# Interface variants of a minibinder against a tRNA sulfurtransferase THUMP domain

The target was the THUMP domain of a probable tRNA sulfurtransferase from Lactococcus lactis subsp. cremoris: AEVSNRLTKVFGIQNFSPSIKVEKSMPIIKKEVVALFKEIYSEGQTFKIATRRADHNFELDSTELNIALGDVVFDNFSYAKVQMKKPDITLRVEIRQDATYLSFED

The starting design was a 76-residue helical minibinder: SPEEEERRQQRAVASILYKLQDPAKNEEKVLAIFRSEPMSAEVIREVLETMRDQMADPNLSPEDRAAVQELIKALQ

Structure prediction before any mutation:
Amino acid sequence: AEVSNRLTKVFGIQNFSPSIKVEKSMPIIKKEVVALFKEIYSEGQTFKIATRRADHNFELDSTELNIALGDVVFDNFSYAKVQMKKPDITLRVEIRQDATYLSFED
Amino acid sequence: SPEEEERRQQRAVASILYKLQDPAKNEEKVLAIFRSEPMSAEVIREVLETMRDQMADPNLSPEDRAAVQELIKALQ
């Protein structure tokens, strides 16, 4: 598994995170989602997963990805609650030809 | 347990809300969840609120609009 380089973050915590580049493997993506959520989540906050696929050959479509990654958050953060309108945290996931890109916005 | 039931409902509502991002594609899957899973009044209210917001979007496609209309009818 490839360790993401957190030093590639360009913008500060207050606006948008920079993207973290990870391998296109569901186990690795899930691990990195948990790691990212641990850094940003405070108990009682709401979230959504927002997936986009530039690579349409990926094994899961966007709805399946959103559900699978949301379940990983539920498995690891007992009080997490999904909210589609104005969530406290949006975890963005972009599946490109070369890699997966993870970021968040608040 | 009550904690396990709450988590089950949170997963079910999340699945519904993600499916509602493509209502025409996922209409029958959403209905199947409601037929198979008991949902609290709060969850039903949240889902209905989401669908009503979709109907207010002037850019909603005709296919998505028709699906959302049928889902609202089914849940009321």

The target site combined nonpolar side chains (Ile49, Ile67, Phe74, Val82 and Met84) with acidic ones (Asp61, Asp71 and Asp75) and the loop lysines Lys81 and Lys85. Binder helix 1 covered most of it, while Lys25 in helix 2 and Asp53 in helix 3 formed salt bridges. All structures and binding outcomes described here were computed rather than measured. Each variant was compared with its parent, the best design up to that point.

## Helix 1 and the nonpolar surface

Gln10→Phe with Asp53→Glu ranked far worse than the starting design. Binder Gln10 had rested against target Phe74 and Lys81, and Asp53 had paired with target Lys85. The variant could not be placed reliably on the target, so it was unclear whether the bulky ring or the longer acid was responsible.

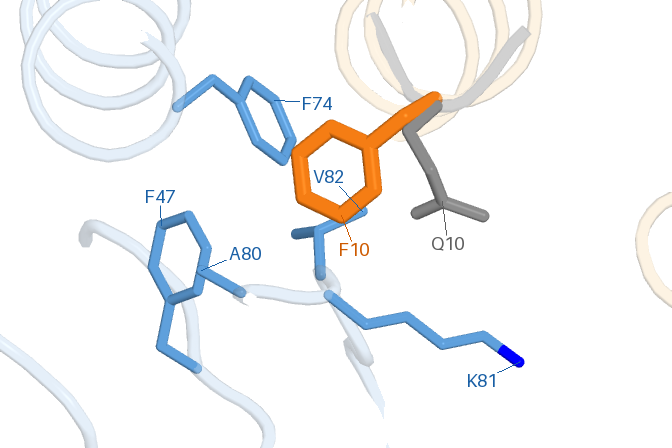
Gln10→Phe overlaid on the parent's pose near target Phe74, Lys81 and Val82, with the old side chain gray, the new one orange and target residues blue. Only one of the repeated predictions is pictured each time, with dashes for its possible hydrogen bonds; the text goes by what most predictions agree on, which may be fewer bonds.

Tyr18→His with Gln21→Met, both in helix 1, was predicted to bind much more weakly. The tyrosine had hydrogen-bonded to the backbone of target Ile49 and packed against Ile49, Asn66, Ile67 and Met84, while binder Gln21 had hydrogen-bonded to Asn66. No dependable binding mode emerged, plausibly because histidine lacks tyrosine's reach and methionine lacks glutamine's amide.

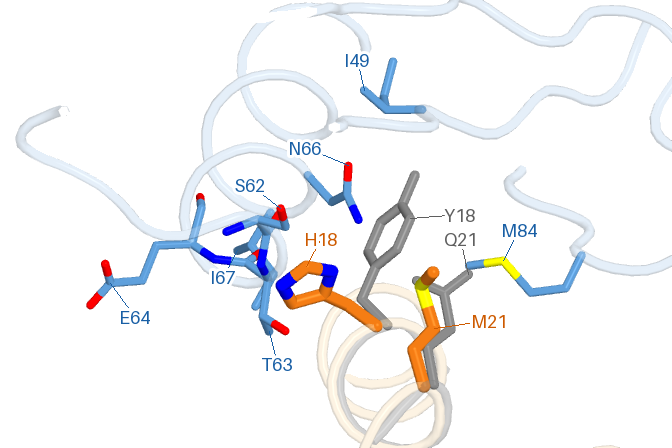
Tyr18→His and Gln21→Met overlaid on the parent's pose beside target Ile49, Asn66, Ile67 and Met84.

Combining Gln10→Asp with Tyr18→Arg was predicted to be strongly deleterious. Both mutations put charges where the parent had packed against nonpolar target groups, including Phe74 and Ile67. Burying those charges may have been costly, although the modelled complex was too uncertain to show this.

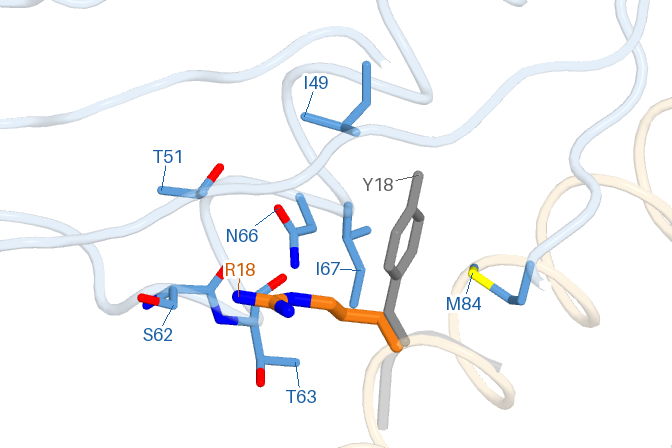
Tyr18→Arg overlaid on the parent's pose near target Ile49, Asn66, Ile67 and Met84.

The variant carrying Tyr18→Thr and Asp53→Gln greatly underperformed in silico, and its position on the target was unresolved. Threonine was probably too short to replace the aromatic ring, and neutral glutamine could not form the salt bridge to target Lys85.

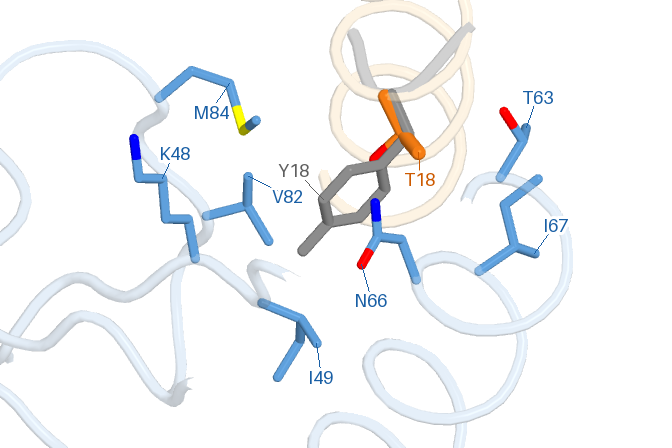
Tyr18→Thr with target Ile49, Asn66, Ile67 and Met84.

Val13→Ala in helix 1 with Glu42→Leu in helix 3 ranked worse. The original residues had only grazed target Val82 and Lys81, respectively, and neither replacement kept a persistent contact. Losing a little nonpolar surface or a weak charge attraction could have contributed.

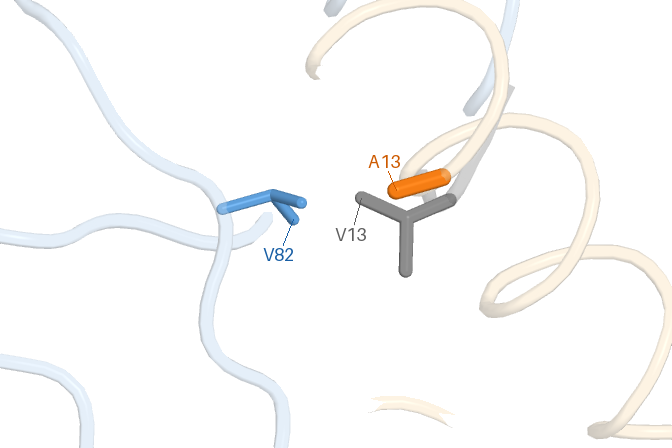
Val13→Ala beside target Val82.

Tyr18→Ser with Lys19→Asn was predicted to bind far worse. Ser18 still met target Ile67 but lost the tyrosine's other packing and its hydrogen bond to the Ile49 backbone. Binder position 19 remained at the fringe of target Thr63 and Ile67, and binder Val13 gained packing against Val82. The contacts pointed to the missing ring as the likelier cause, without isolating it.

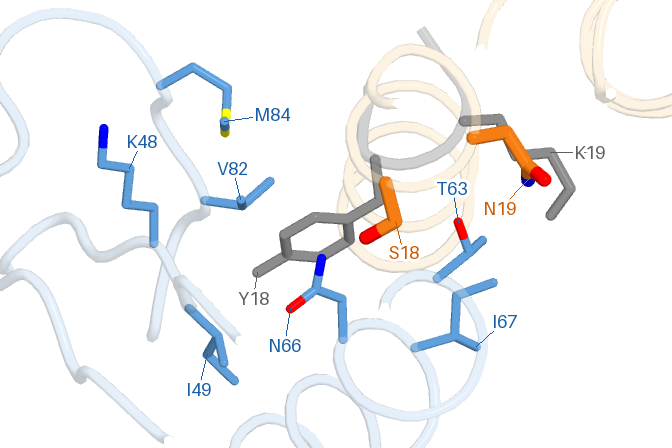
Tyr18→Ser and Lys19→Asn among target Ile49, Thr63, Ile67 and Met84.

## Around target Phe74 and Asp75

Gln10→Arg with Arg11→Lys outperformed the starting design in silico and became the parent. Arg10 kept the packing against target Phe74 and reached the backbone of Ser78 and Ala80 with hydrogen bonds. Binder Arg11 had formed salt bridges with target Asp71 and Asp75; Lys11 retained the latter while lying against Asp71 and Phe74. Elsewhere, binder Arg7 gained a salt bridge to Asp75, and Tyr18 gained contact with target Val82. The benefit may have come from this broader rearrangement.

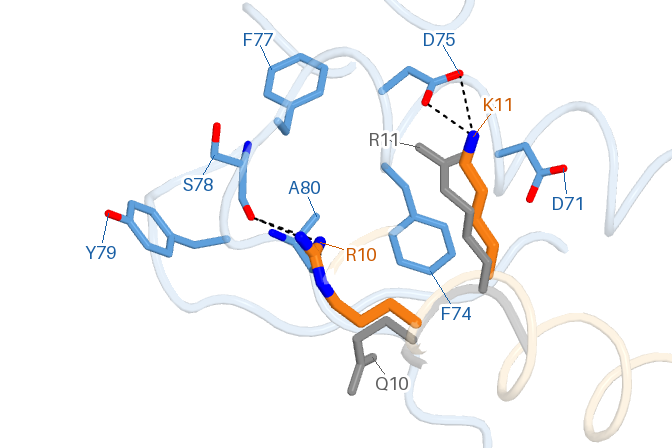
Gln10→Arg and Arg11→Lys with target Asp71, Phe74, Asp75, Ser78 and Ala80.

## Helices 1 and 2 along the target helix and loops

Gln21→Tyr with the helix 2 mutation Asn26→His ranked far below the new parent. Marginal contacts at these positions gave way to packing of Tyr21 against target Met84 and His26 against target Thr63, but binder Lys19 lost its packing against Ile67. The rings may have disturbed the fit, though the contacts did not explain so large a decline.

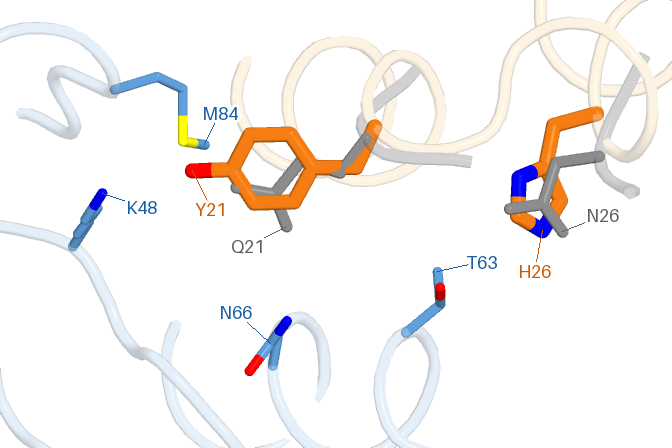
Gln21→Tyr and Asn26→His near target Thr63, Asn66 and Met84.

Much weaker binding was predicted for Lys11→Asn with Asn26→Leu, which gave no reliable complex. Binder Asn26 had only brushed target Thr63, whereas Lys11 had supplied packing and the salt bridge to target Asp75. A short, neutral side chain probably suited that acidic patch poorly.

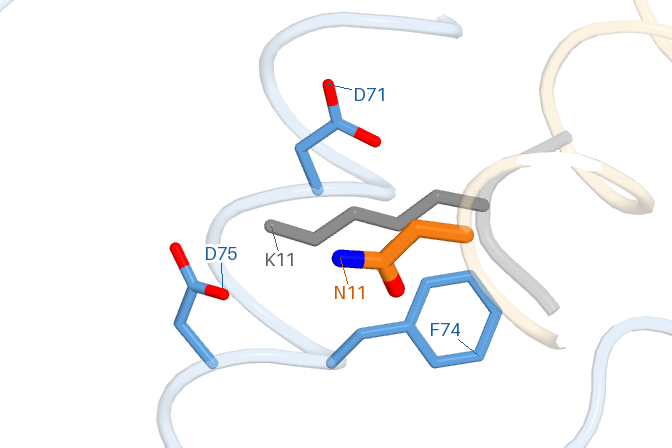
Lys11→Asn facing target Asp71, Phe74 and Asp75.

Gln21→Ala with Lys25→Asn underperformed by a wide margin in silico. Binder position 21 made little contact before or after, but Asn25 lost the salt bridge to target Asp61 and formed nothing lasting in its place. This suggested that the charge pair helped anchor helix 2, although an effect of Ala21 could not be excluded.

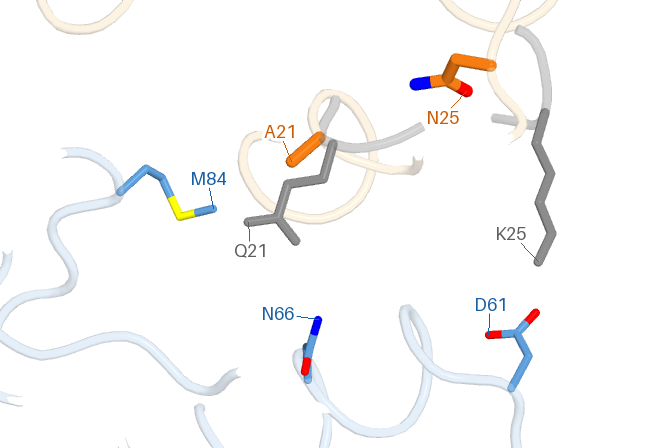
Gln21→Ala and Lys25→Asn with target Asp61, Asn66 and Met84.

Leu17→Ser with Lys19→Asn was predicted to be deleterious. Ser17 still lay against target Met84, though serine offers much less nonpolar surface than leucine. Asn19 only skimmed target Thr63 and Ile67, whereas the longer lysine had packed against Ile67. Thinner packing along helix 1 was a plausible cause.

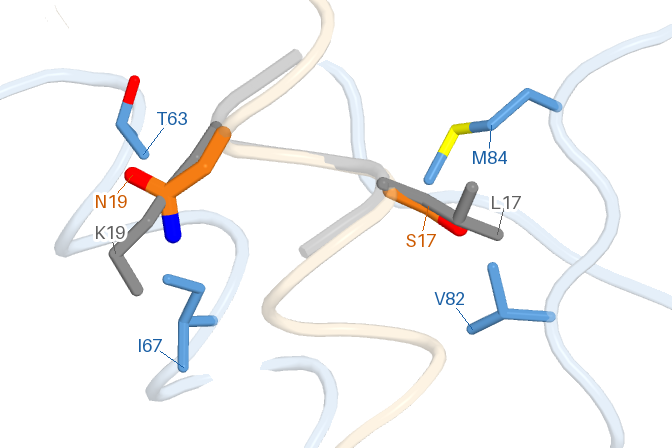
Leu17→Ser and Lys19→Asn near target Thr63, Ile67 and Met84.

## The target's Val82 loop

Val13→Leu with Glu46→Ile was predicted to bind more tightly, and both mutations were carried forward. Leu13 packed against target Val82, which the shorter valine had not consistently reached in the parent, while binder Tyr18 gave up its Val82 contact. Position 46 in helix 3 had no stable target contact in either form, so leucine's added reach was the more direct, though unproven, explanation.

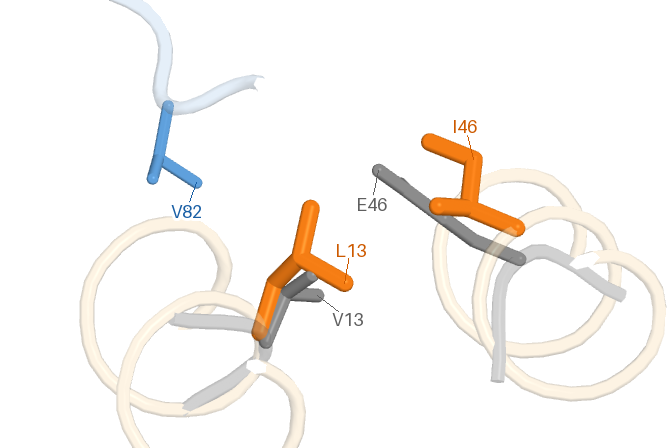
Val13→Leu and Glu46→Ile shown with target Val82.

Arg10→Gln with Gln21→Glu ranked better and became the next parent. The restored Gln10 packed against target Phe74 and Lys81 and hydrogen-bonded to the backbone of Val82 instead of Ser78 and Ala80. Binder Glu3 gained a hydrogen bond to target Ser78 and packing against Tyr79, while binder Arg7 exchanged its Asp75 salt bridge for a hydrogen bond to the Phe74 backbone. Glu21 stayed peripheral to target Asn66 and Met84. The preferred residue at position 10 may therefore have depended on neighbors such as Leu13, or the new charge at position 21 may have helped.

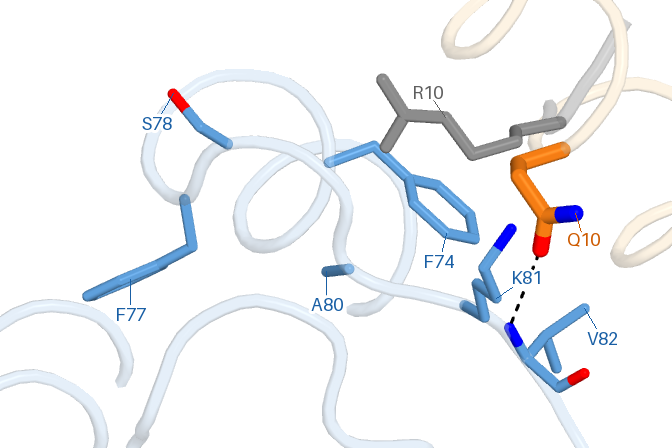
Arg10→Gln with target Phe74, Ser78, Ala80, Lys81 and Val82.

Gln10→Phe with Leu13→Glu was predicted to bind worse. Phe10 preserved the packing against target Phe74 and Lys81, but its ring could not hydrogen-bond to the Val82 backbone, and charged Glu13 lost the nonpolar contact with Val82. The contacts recently gained by binder Glu3 and Arg7 also disappeared. Binder Glu21 acquired a salt bridge to target Lys48 and packing against Met84, which apparently did not compensate.

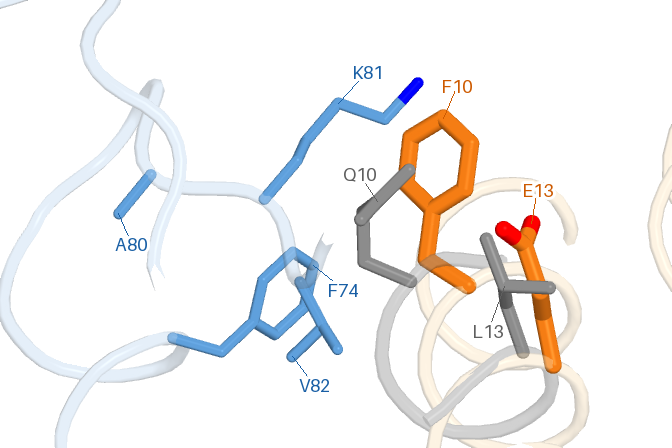
Gln10→Phe and Leu13→Glu beside target Phe74, Lys81 and Val82.

## Helix 1 opposite target Asp71

Glu3→Asp with Lys11→Glu underperformed the parent in silico. Asp3 stayed against target Tyr79 and hydrogen-bonded to it instead of Ser78. Glu11 retained its packing but placed a negative charge beside target Asp71 and Asp75, probably turning attraction into repulsion. Binder Arg7 also lost its hydrogen bond to the Phe74 backbone.

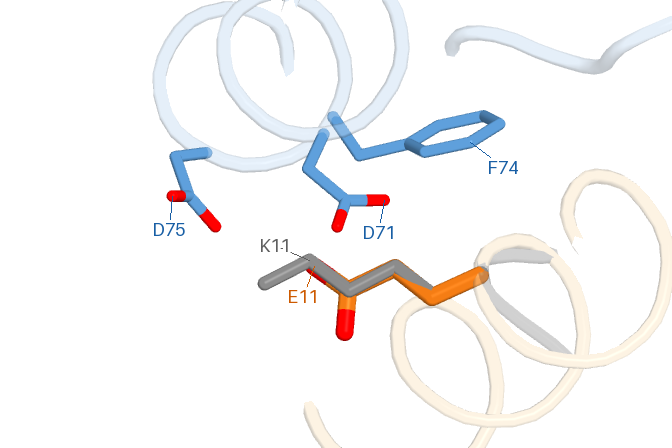
Lys11→Glu facing target Asp71, Phe74 and Asp75.

Ala14→Gln with Ala66→Glu was predicted to be roughly neutral, and the parent was retained. Gln14 kept alanine's packing against target Phe74 and Val82, added Gly70, and hydrogen-bonded to Asp71 and the Ile67 backbone. Binder position 66, in helix 4, made no sustained target contact. The cost of removing water from the amide may have offset the new interactions.

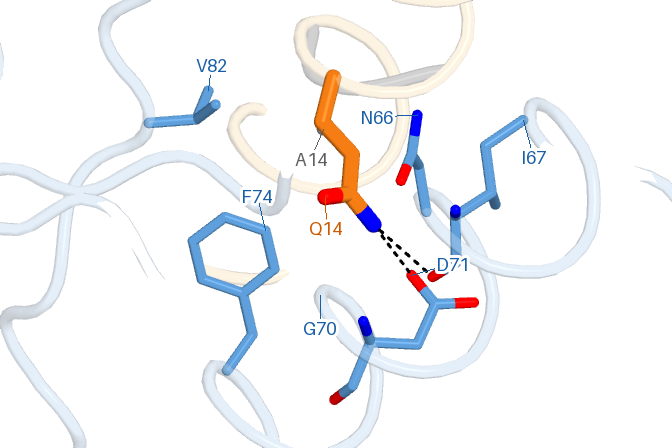
Ala14→Gln among target Ile67, Gly70, Asp71, Phe74 and Val82.

## The complete interface

The best design carried Arg11→Lys, Val13→Leu, Gln21→Glu and Glu46→Ile, with position 10 back at glutamine. It ranked far better than the starting design, and its interface was predicted with confidence.

Its sequence was: SPEEEERRQQKALASILYKLEDPAKNEEKVLAIFRSEPMSAEVIRIVLETMRDQMADPNLSPEDRAAVQELIKALQ

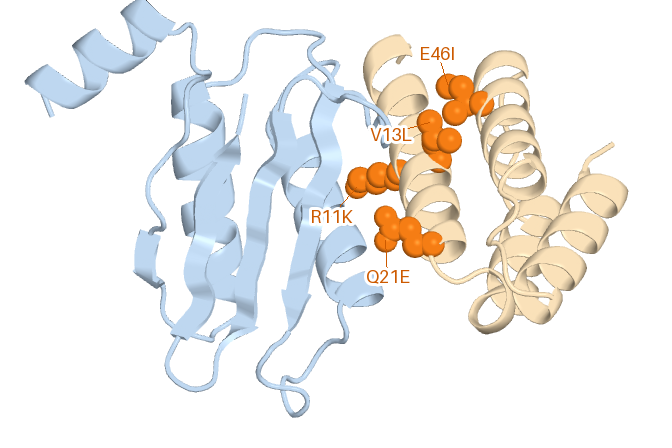
The final complex, with the target pale blue, the binder pale orange and side chains that differ from the start as orange spheres.

Overall, the predictions favored a binder helix covering the target's nonpolar surface. Binder Tyr18 supplied a large ring and a hydrogen bond to the target Ile49 backbone, Leu13 and Leu17 covered target Val82 and Met84, and the long chain of Lys19 lay against target Ile67. Alanine sufficed at binder position 14. At position 10, the predictions favored glutamine or arginine, which could both pack against target Phe74 and hydrogen-bond to the adjoining loop backbone, with binder Glu3 and Arg7 adding polar contacts nearby. Complementary charges completed the interface: binder Lys11, Lys25 and Asp53 faced target Asp75, Asp61 and Lys85, respectively.

The predictions disfavored variants that replaced binder Tyr18, removed the positive charge at 11 or 25, shortened the side chains at 17 and 19, put alanine or glutamate at 13, or put phenylalanine or aspartate at 10. Because mutations were always made in pairs, these preferences for individual positions remained inferences.